# Reshaping a minibinder against a DUF4426 protein

The surface this binder covers joins a sheet of beta strands to the short helices and loops beside it, mixing aromatic and aliphatic side chains with polar ones. The target is a DUF4426 domain-containing protein from Pseudomonadota, possibly shown as just one domain, and the binder is a three-helix miniprotein of 66 residues.

Target sequence: MCVKTIWYSTLTGLVLWLISLGVIANELKTDDGYIIHYNVFSSEILPAEVAHSYKIVRSKNQAVLNVVVRKNKDDKSAQTEAVVAKVTAQAVNLAEQLKTLDLRKIEEGEADSKAIYYIATFKVTNEETFNFTVKVDPENKGKEHEIKFSQQFFD

Starting binder sequence: PSKEEKEAFMKDLRKNFGEEVAEEFLEFVREKLKEKGIEDEDEVMDYFMKNFLKALALFQAYKAQQ

The predicted pose of the binder on its target:
Amino acid sequence: MCVKTIWYSTLTGLVLWLISLGVIANELKTDDGYIIHYNVFSSEILPAEVAHSYKIVRSKNQAVLNVVVRKNKDDKSAQTEAVVAKVTAQAVNLAEQLKTLDLRKIEEGEADSKAIYYIATFKVTNEETFNFTVKVDPENKGKEHEIKFSQQFFD
Amino acid sequence: PSKEEKEAFMKDLRKNFGEEVAEEFLEFVREKLKEKGIEDEDEVMDYFMKNFLKALALFQAYKAQQ
């Protein structure tokens, strides 16, 4: 089952909807030098070894929220580095049922191959729509950024 | 992983990310491993599957730089 991500522009009084087939790029570039990547996908995409190592049940009824926080290395470079963050998330379905998602941090690799990501699993049912709120405080500096998006899940 | 498992993984990758992004993602992993002297396709797929979440995080960073 494909997971389709729906996201909204919240910044302008004009909504320009560009349909970008084959591109799944959910990110927020913050005004204080961070880039926050987020996505949701079916747990079934996870290879069996990976799912097992993270104690994730591979199921059409279980999805993964993944959040990655990176910092711009300097003002003149597009290069980034992995950073830690405080990450919290909630999902609310159309029946106003609230799920608090418990994200756990994973750190892997070194130097230019270092990755830090935050994952949570949650139960989904066919055709269920969730409104997500993800809050990120990069490097625990006390400046929290908020991301809101919707996702409908299909078998 | 078996050949069948590798094919299933790529099918799921295309399903969740779309065909174009999935191919870009695989090529990104291939190029990074080439920098480390690894070009064997079975080794590439073994790495990709074992390190999927790490690879995804790095791929997202790469795409943001484009």

All structures and effects described here come from computation, not from experiment.

At the start, the binder's first helix lies against target I45 and P47, while its third runs from target L46 and Y54 across the strands toward target R70. Each candidate is made from, and compared with, the best design so far, called the incumbent. Target residues are labelled as such, and all others belong to the binder.

## 1. Positions 21, 54 and 65

V21->I/K54->A/Q65->S is predicted to be neutral. The larger I21 firms up a marginal contact with target I24. In helix 3, A54 still touches target E108 but no longer reaches target A115, and S65 rests on target A78 as glutamine did. These sites seem tolerant, although small effects could be cancelling. The starting design remains the incumbent.

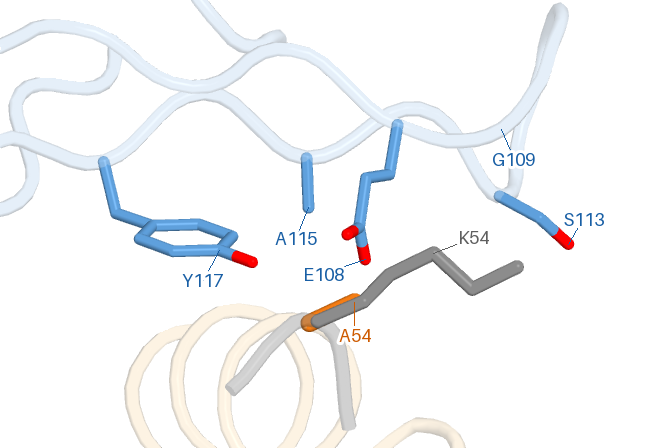
K54->A near target E108, A115 and Y117, with the old side chain in gray, the new one in orange and target residues in blue. Here and below, any dashes link polar atoms that lie close in one sampled model; the text follows the consensus of the predictions, so the two can differ.

## 2. Positions 17, 18 and 60

F17->T/G18->P/Q60->A brings a large predicted loss. The candidate has no reliable placement on the target, so its contacts cannot be read. In the incumbent, F17 packs on target I45 and Q60 on target H37, and both replacements are smaller. Proline may also strain the loop where glycine allowed flexibility. Any of these could contribute, and none is kept.

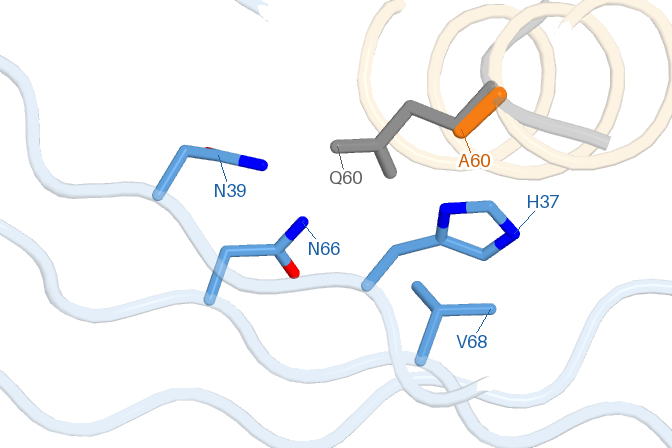
Q60->A, laid onto the incumbent's pose, near target H37, N39 and V68.

## 3. Positions 13, 16 and 60

With L13->I/N16->Y/Q60->R, predicted binding is unchanged. I13 sits more firmly on target I45. Y16 trades asparagine's hydrogen bond to the target S42 backbone for bonds to target N39 and the V40 backbone, and adds packing on target V40 and F41. R60 bonds to target N39 and the backbone of target A25 and N26.

Meanwhile, F17 leaves target I45 and L53 leaves target I119. New hydrogen bonds need not pay off, since polar groups must shed water to form them. The incumbent stays.

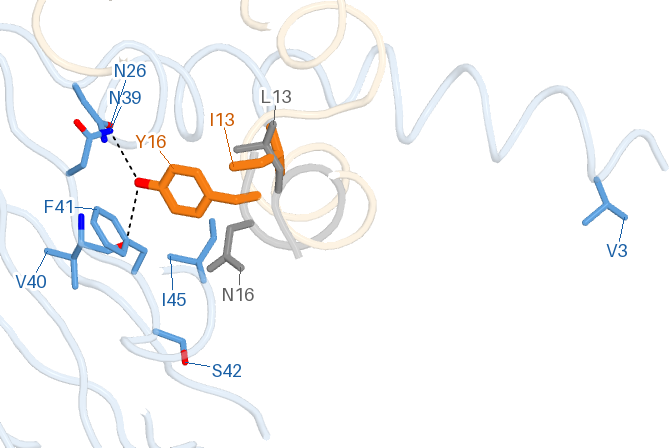
N16->Y and L13->I beside target N39, V40, F41, S42 and I45.

## 4. Positions 20, 53 and 57

E20->D/L53->V/A57->S is predicted to be neutral. Neither acid at position 20 makes a lasting contact. V53 holds target Y54 and Y117 but falls short of target L46 and I119, while S57 keeps alanine's contact with target V68. New packing of L56 on target F41 and a bond from Q60 to target N39 may compensate. The mutations are not adopted.

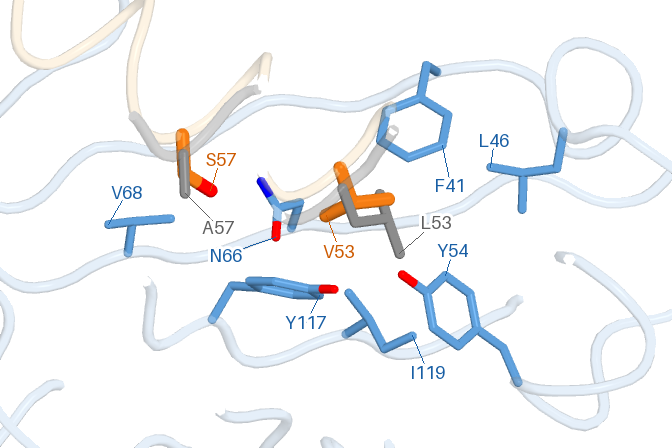
L53->V and A57->S among target L46, Y54, V68 and Y117.

## 5. Position 17

F17->L leaves predicted binding unchanged. The leucine packs on target V23 in place of target I45, and helix 3 adjusts, with F52 reaching target P47 and L56 meeting target F41. An aromatic ring therefore appears dispensable here if another hydrophobic group replaces it. The incumbent keeps F17.

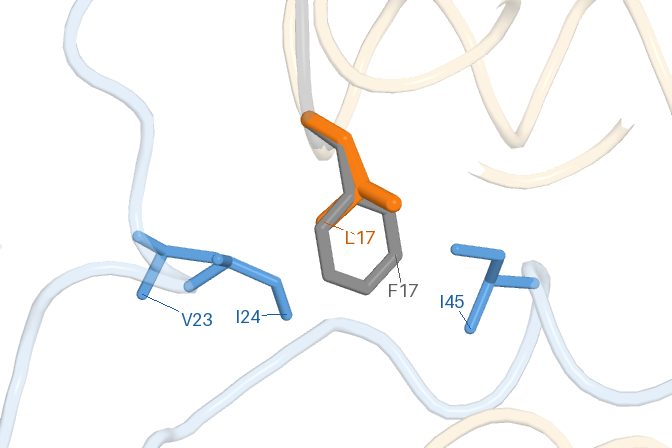
F17->L near target V23, I24 and I45.

## 6. Positions 9, 52 and 56

F9->L/F52->M/L56->F is predicted to be strongly deleterious, and no trustworthy pose emerges. Previously, F9 covered target P47 and F52 lay against target F41, I45 and L46, while L56 only grazed target N39, F41 and N66. Removing both rings and adding one nearby may spoil the fit to this hydrophobic patch, but the individual effects cannot be separated. The candidate is dropped.

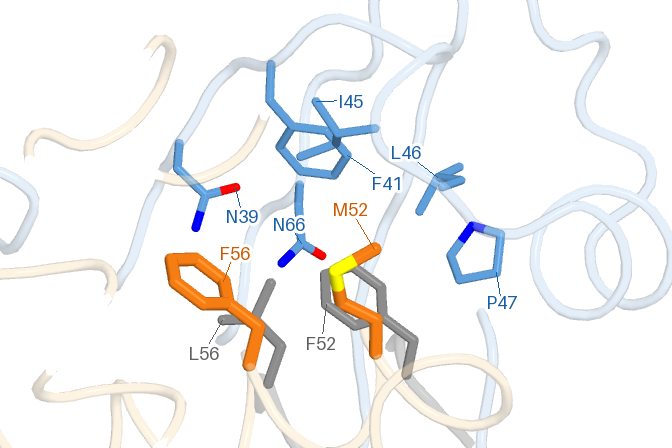
F52->M and L56->F near target N39, F41, I45 and L46.

## 7. Position 56

L56->E causes a large predicted loss. This is despite closer contact: where leucine only brushed the surface, glutamate hydrogen-bonds to target N39 and N66 and packs on target N39 and F41. Elsewhere, F9 slips from target P47 to I45, and L53 loses target I119.

A likely explanation is that partly burying a charge beside an aromatic ring costs more than bonds to neutral amides return. L56 stays.

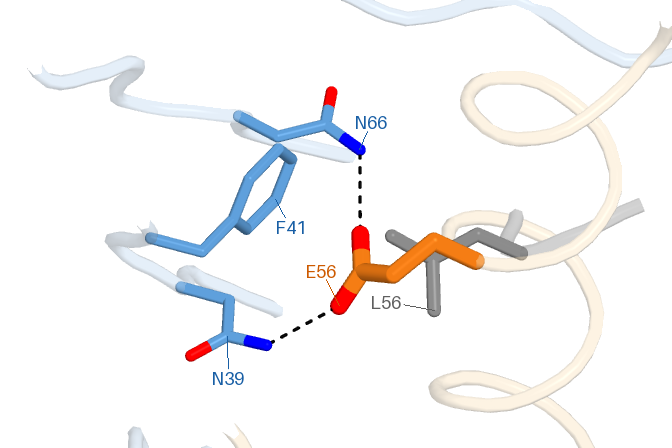
L56->E beside target N39, F41 and N66.

## 8. Positions 15, 16 and 61

For K15->I/N16->I/A61->N, predicted binding is sharply reduced, and the binder's position becomes uncertain. K15 had no stable contact, N16 bonded to the target S42 backbone, and A61 packed on target R70. Isoleucine cannot make that side-chain hydrogen bond, and asparagine is less comfortable in a helix than alanine. Either could matter, and the incumbent is retained.

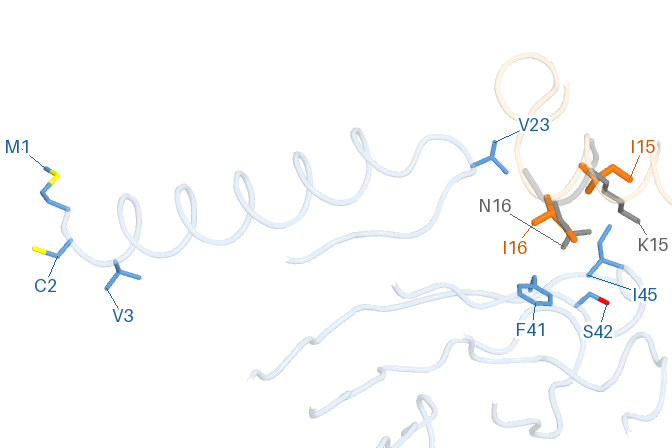
N16->I and K15->I near target V23, F41, S42 and I45.

## 9. Positions 9 and 15

F9->L/K15->E is predicted to be deleterious. L9 gives up the ring's contact with target P47 and only skims target I45, while position 15 has no steady partner before or after. Aromatic rings stack well on proline, so losing F9 is a plausible cause, though the charge reversal cannot be excluded. Neither mutation is kept.

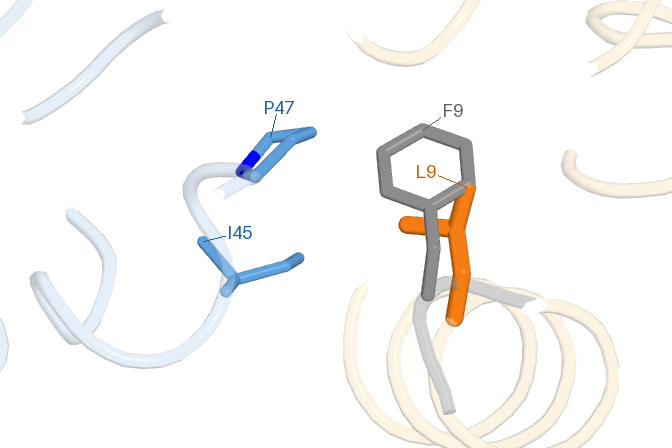
F9->L next to target I45 and P47.

## 10. Position 12

D12->L yields a predicted gain. Aspartate touched target I45, whereas leucine packs on both target I45 and E44, and F17 now also reaches target F41. The swap probably helps by covering a hydrophobic side chain with a like one and by removing a negative charge near the target's glutamate. As a lone mutation it can take the credit, and this candidate becomes the incumbent.

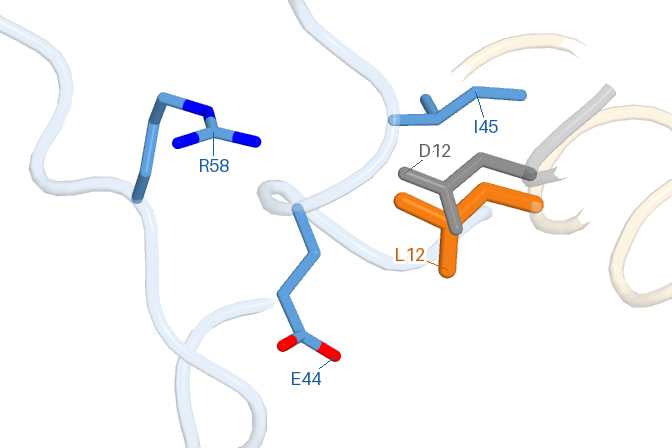
D12->L near target E44, I45 and R58.

## 11. Positions 16 and 57

With N16->I/A57->M, predicted binding is reduced. I16 packs on target F41 and I45 but forfeits the bond to the target S42 backbone. M57 extends beyond target V68 to target H37 and R70. The binder shifts, taking K54 off target E108 and L58 off target S113.

Methionine may be too bulky for a site where alanine and serine fit, though the missing hydrogen bond could also contribute. The incumbent stands.

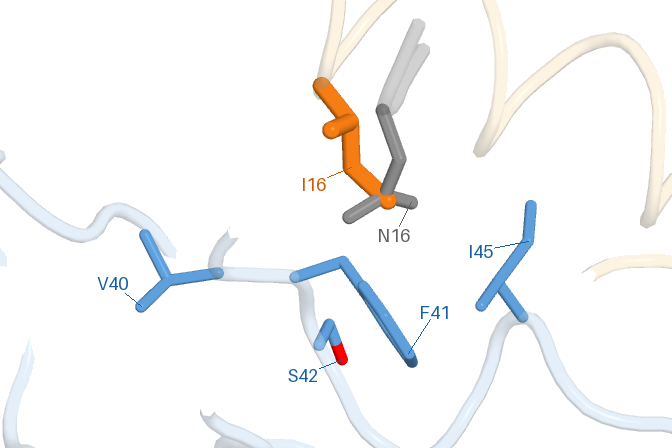
N16->I beside target F41, S42 and I45.

## 12. Position 61

A61->R is predicted to be neutral. Alanine rested on target R70, but arginine packs on target H37, perhaps avoiding the like charge. The pose moves: F17 and V21 gain target I24, while A57 leaves target V68 and K54 leaves target E108. These exchanges seem to balance, and A61 is retained.

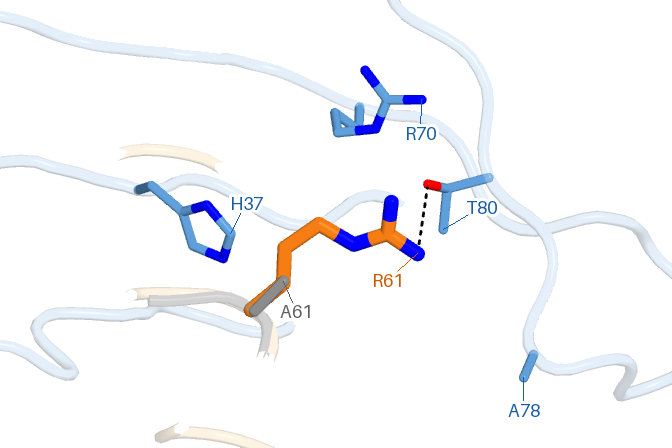
A61->R, with the incumbent laid onto the new pose, near target H37, R70 and A78.

## 13. Positions 51 and 60

N51->H/Q60->M is predicted to be beneficial. H51 hydrogen-bonds to target E108, where asparagine had no regular partner. M60 keeps glutamine's contact with target H37 and adds target V68, and F52 picks up target P47. A flexible nonpolar chain plausibly suits the face of these strands better than an amide, but the gain belongs to the pair. Both mutations enter the incumbent.

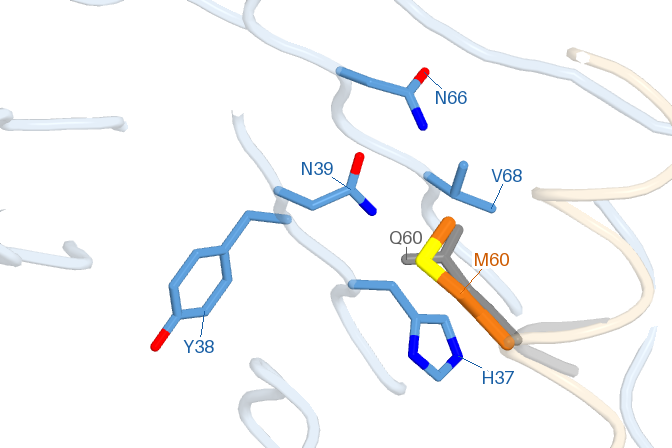
Q60->M near target H37, Y38, N39 and V68.

## 14. Position 11

K11->R makes no difference to predicted binding. Neither side chain engages the target consistently, and the positive charge is preserved, so little change would be expected. The incumbent keeps K11.

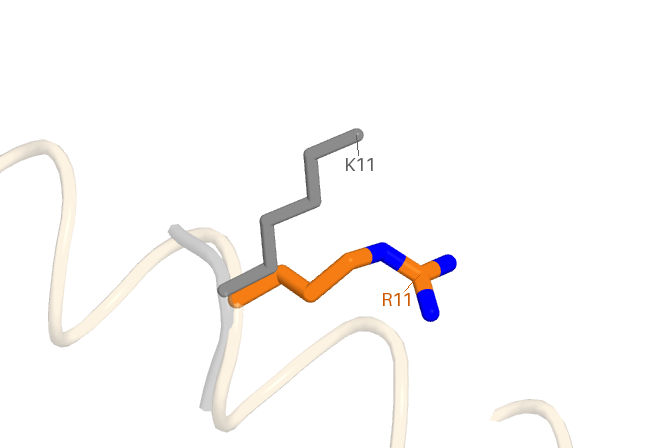
K11->R, with no target residue close enough to be drawn.

## 15. Positions 12, 54 and 60

L12->T/K54->L/M60->Q produces a predicted loss. T12 keeps target I45 but drops target E44, and the restored Q60 loses target V68. L54 adds target G109 to its contacts, yet removes a positive charge beside target E108. N16 and F17 also come off target I45.

The result fits a preference for nonpolar side chains at positions 12 and 60, without isolating either. The candidate is set aside.

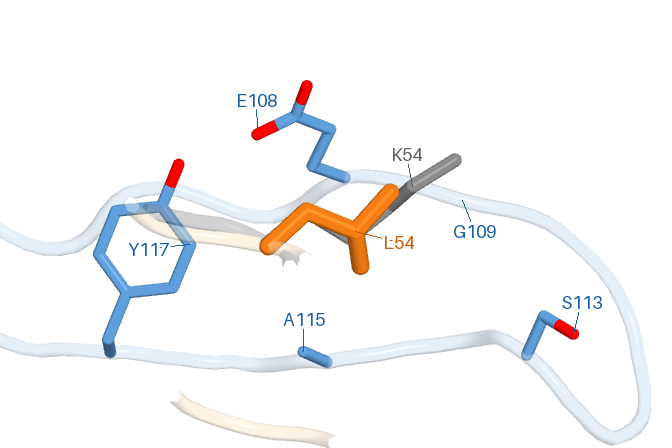
K54->L beside target E108, G109 and A115.

## 16. Positions 12, 16 and 56

L12->M/N16->Y/L56->M is predicted to be neutral. M12 covers target E44 and I45, and M56 meets target F41, just as the leucines did. Y16 replaces the bond to the target S42 backbone with one to target E44, while F52 loses target F41. Methionine seems an adequate substitute for leucine at both sites, but the incumbent is unchanged.

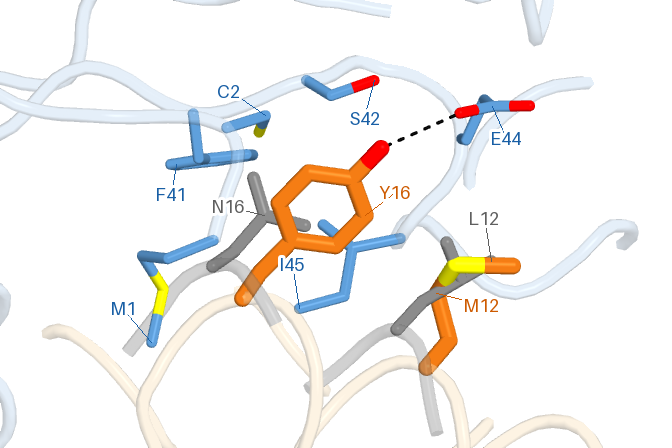
N16->Y and L12->M near target F41, S42, E44 and I45.

## 17. Position 63

After K63->R, predicted binding is unchanged. Lysine had no persistent contact, and arginine only just reaches target V23. M60 gains target N39, while Q65 loses a hydrogen bond to the target A78 backbone. These peripheral changes appear to net out, and the mutation is not taken up.

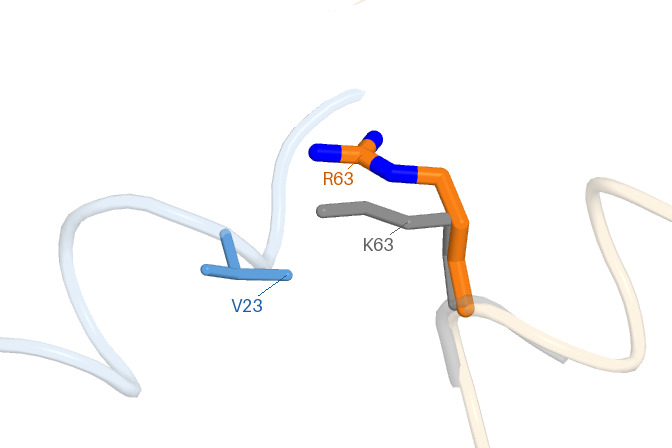
K63->R near target V23.

## 18. Positions 12, 13 and 53

L12->V/L13->E/L53->W is predicted to be severely deleterious, leaving no dependable model of the complex. In the incumbent, L12 and L13 both pack on target I45, and L53 nestles among target L46, V50, Y54 and Y117. Tryptophan may overfill that pocket, glutamate brings charge to a hydrophobic contact, and valine has less reach than leucine. The cause remains unresolved, and all three leucines stay.

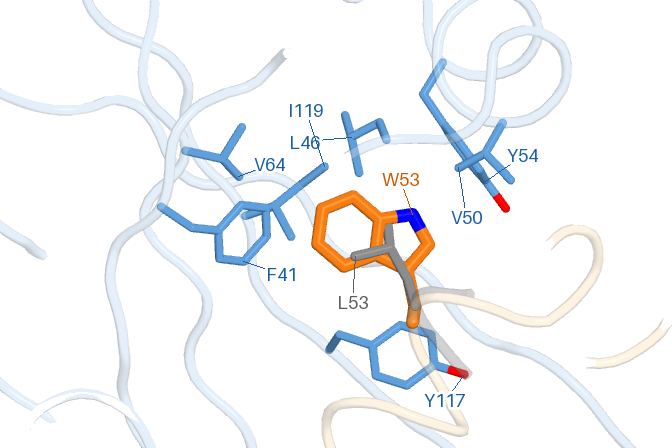
L53->W among target L46, V50, Y54 and Y117.

## 19. Positions 11, 56 and 63

With K11->R/L56->M/K63->R, predicted binding is improved. R11 still has no steady partner, M56 takes over leucine's contact with target F41, and R63 now packs on target I24. M60 spreads onto target Y38 and N39, although H51 loses its bond to target E108 and F52 leaves target F41.

Each arginine was neutral alone, and M56 appeared in a neutral combination. The benefit may come from their joint effect on helix 3, but the contacts do not settle this. The candidate becomes the incumbent.

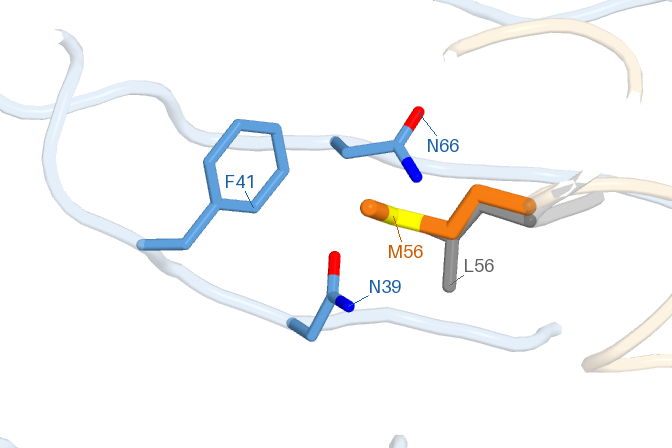
L56->M beside target N39, F41 and N66.

## The resulting design

Candidate 19 is the best overall, carrying K11->R/D12->L/N51->H/L56->M/Q60->M/K63->R. Its interface is modelled with confidence, and its predicted gain over the start is large.

Final binder sequence: PSKEEKEAFMRLLRKNFGEEVAEEFLEFVREKLKEKGIEDEDEVMDYFMKHFLKAMALFMAYRAQQ

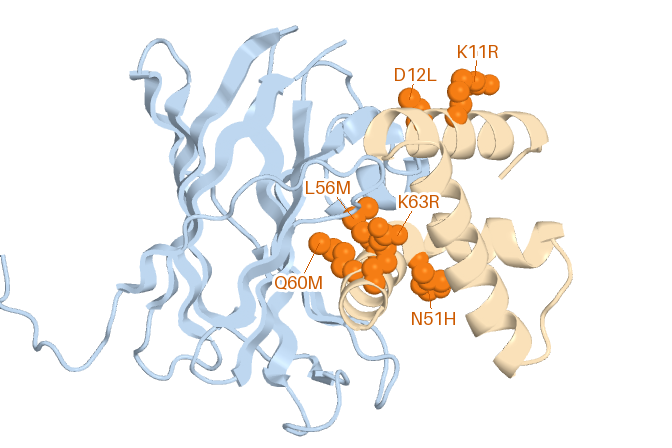
The final complex, with the target in pale blue, the binder in pale orange and side chains that differ from the start as orange spheres.

## What this target wants

The predictions favor hydrophobic cover for target F41, I45, L46 and P47, supplied by F9, L12, L13, F17 and F52. Leucine in place of aspartate at position 12 is the clearest single improvement, and methionine also seems acceptable there. The rings at 9 and 52 look worth keeping, though they were changed only in combinations. Position 16 does best with a side chain able to hydrogen-bond, such as asparagine or tyrosine.

Along helix 3, the models favor a medium aliphatic residue at 53 against target Y54 and Y117, and a small one at 57 over target V68. They prefer leucine or methionine at 56 on target F41, and methionine at 60 across target H37 to N39. H51, R11 and R63 arrive in beneficial combinations without a demonstrated role of their own.

The clearest thing to avoid is glutamate at 56, even when it forms hydrogen bonds. Evidence from combined mutations also argues against bulk at 53 or 57, charge at 13, isoleucine at 16 and proline at 18.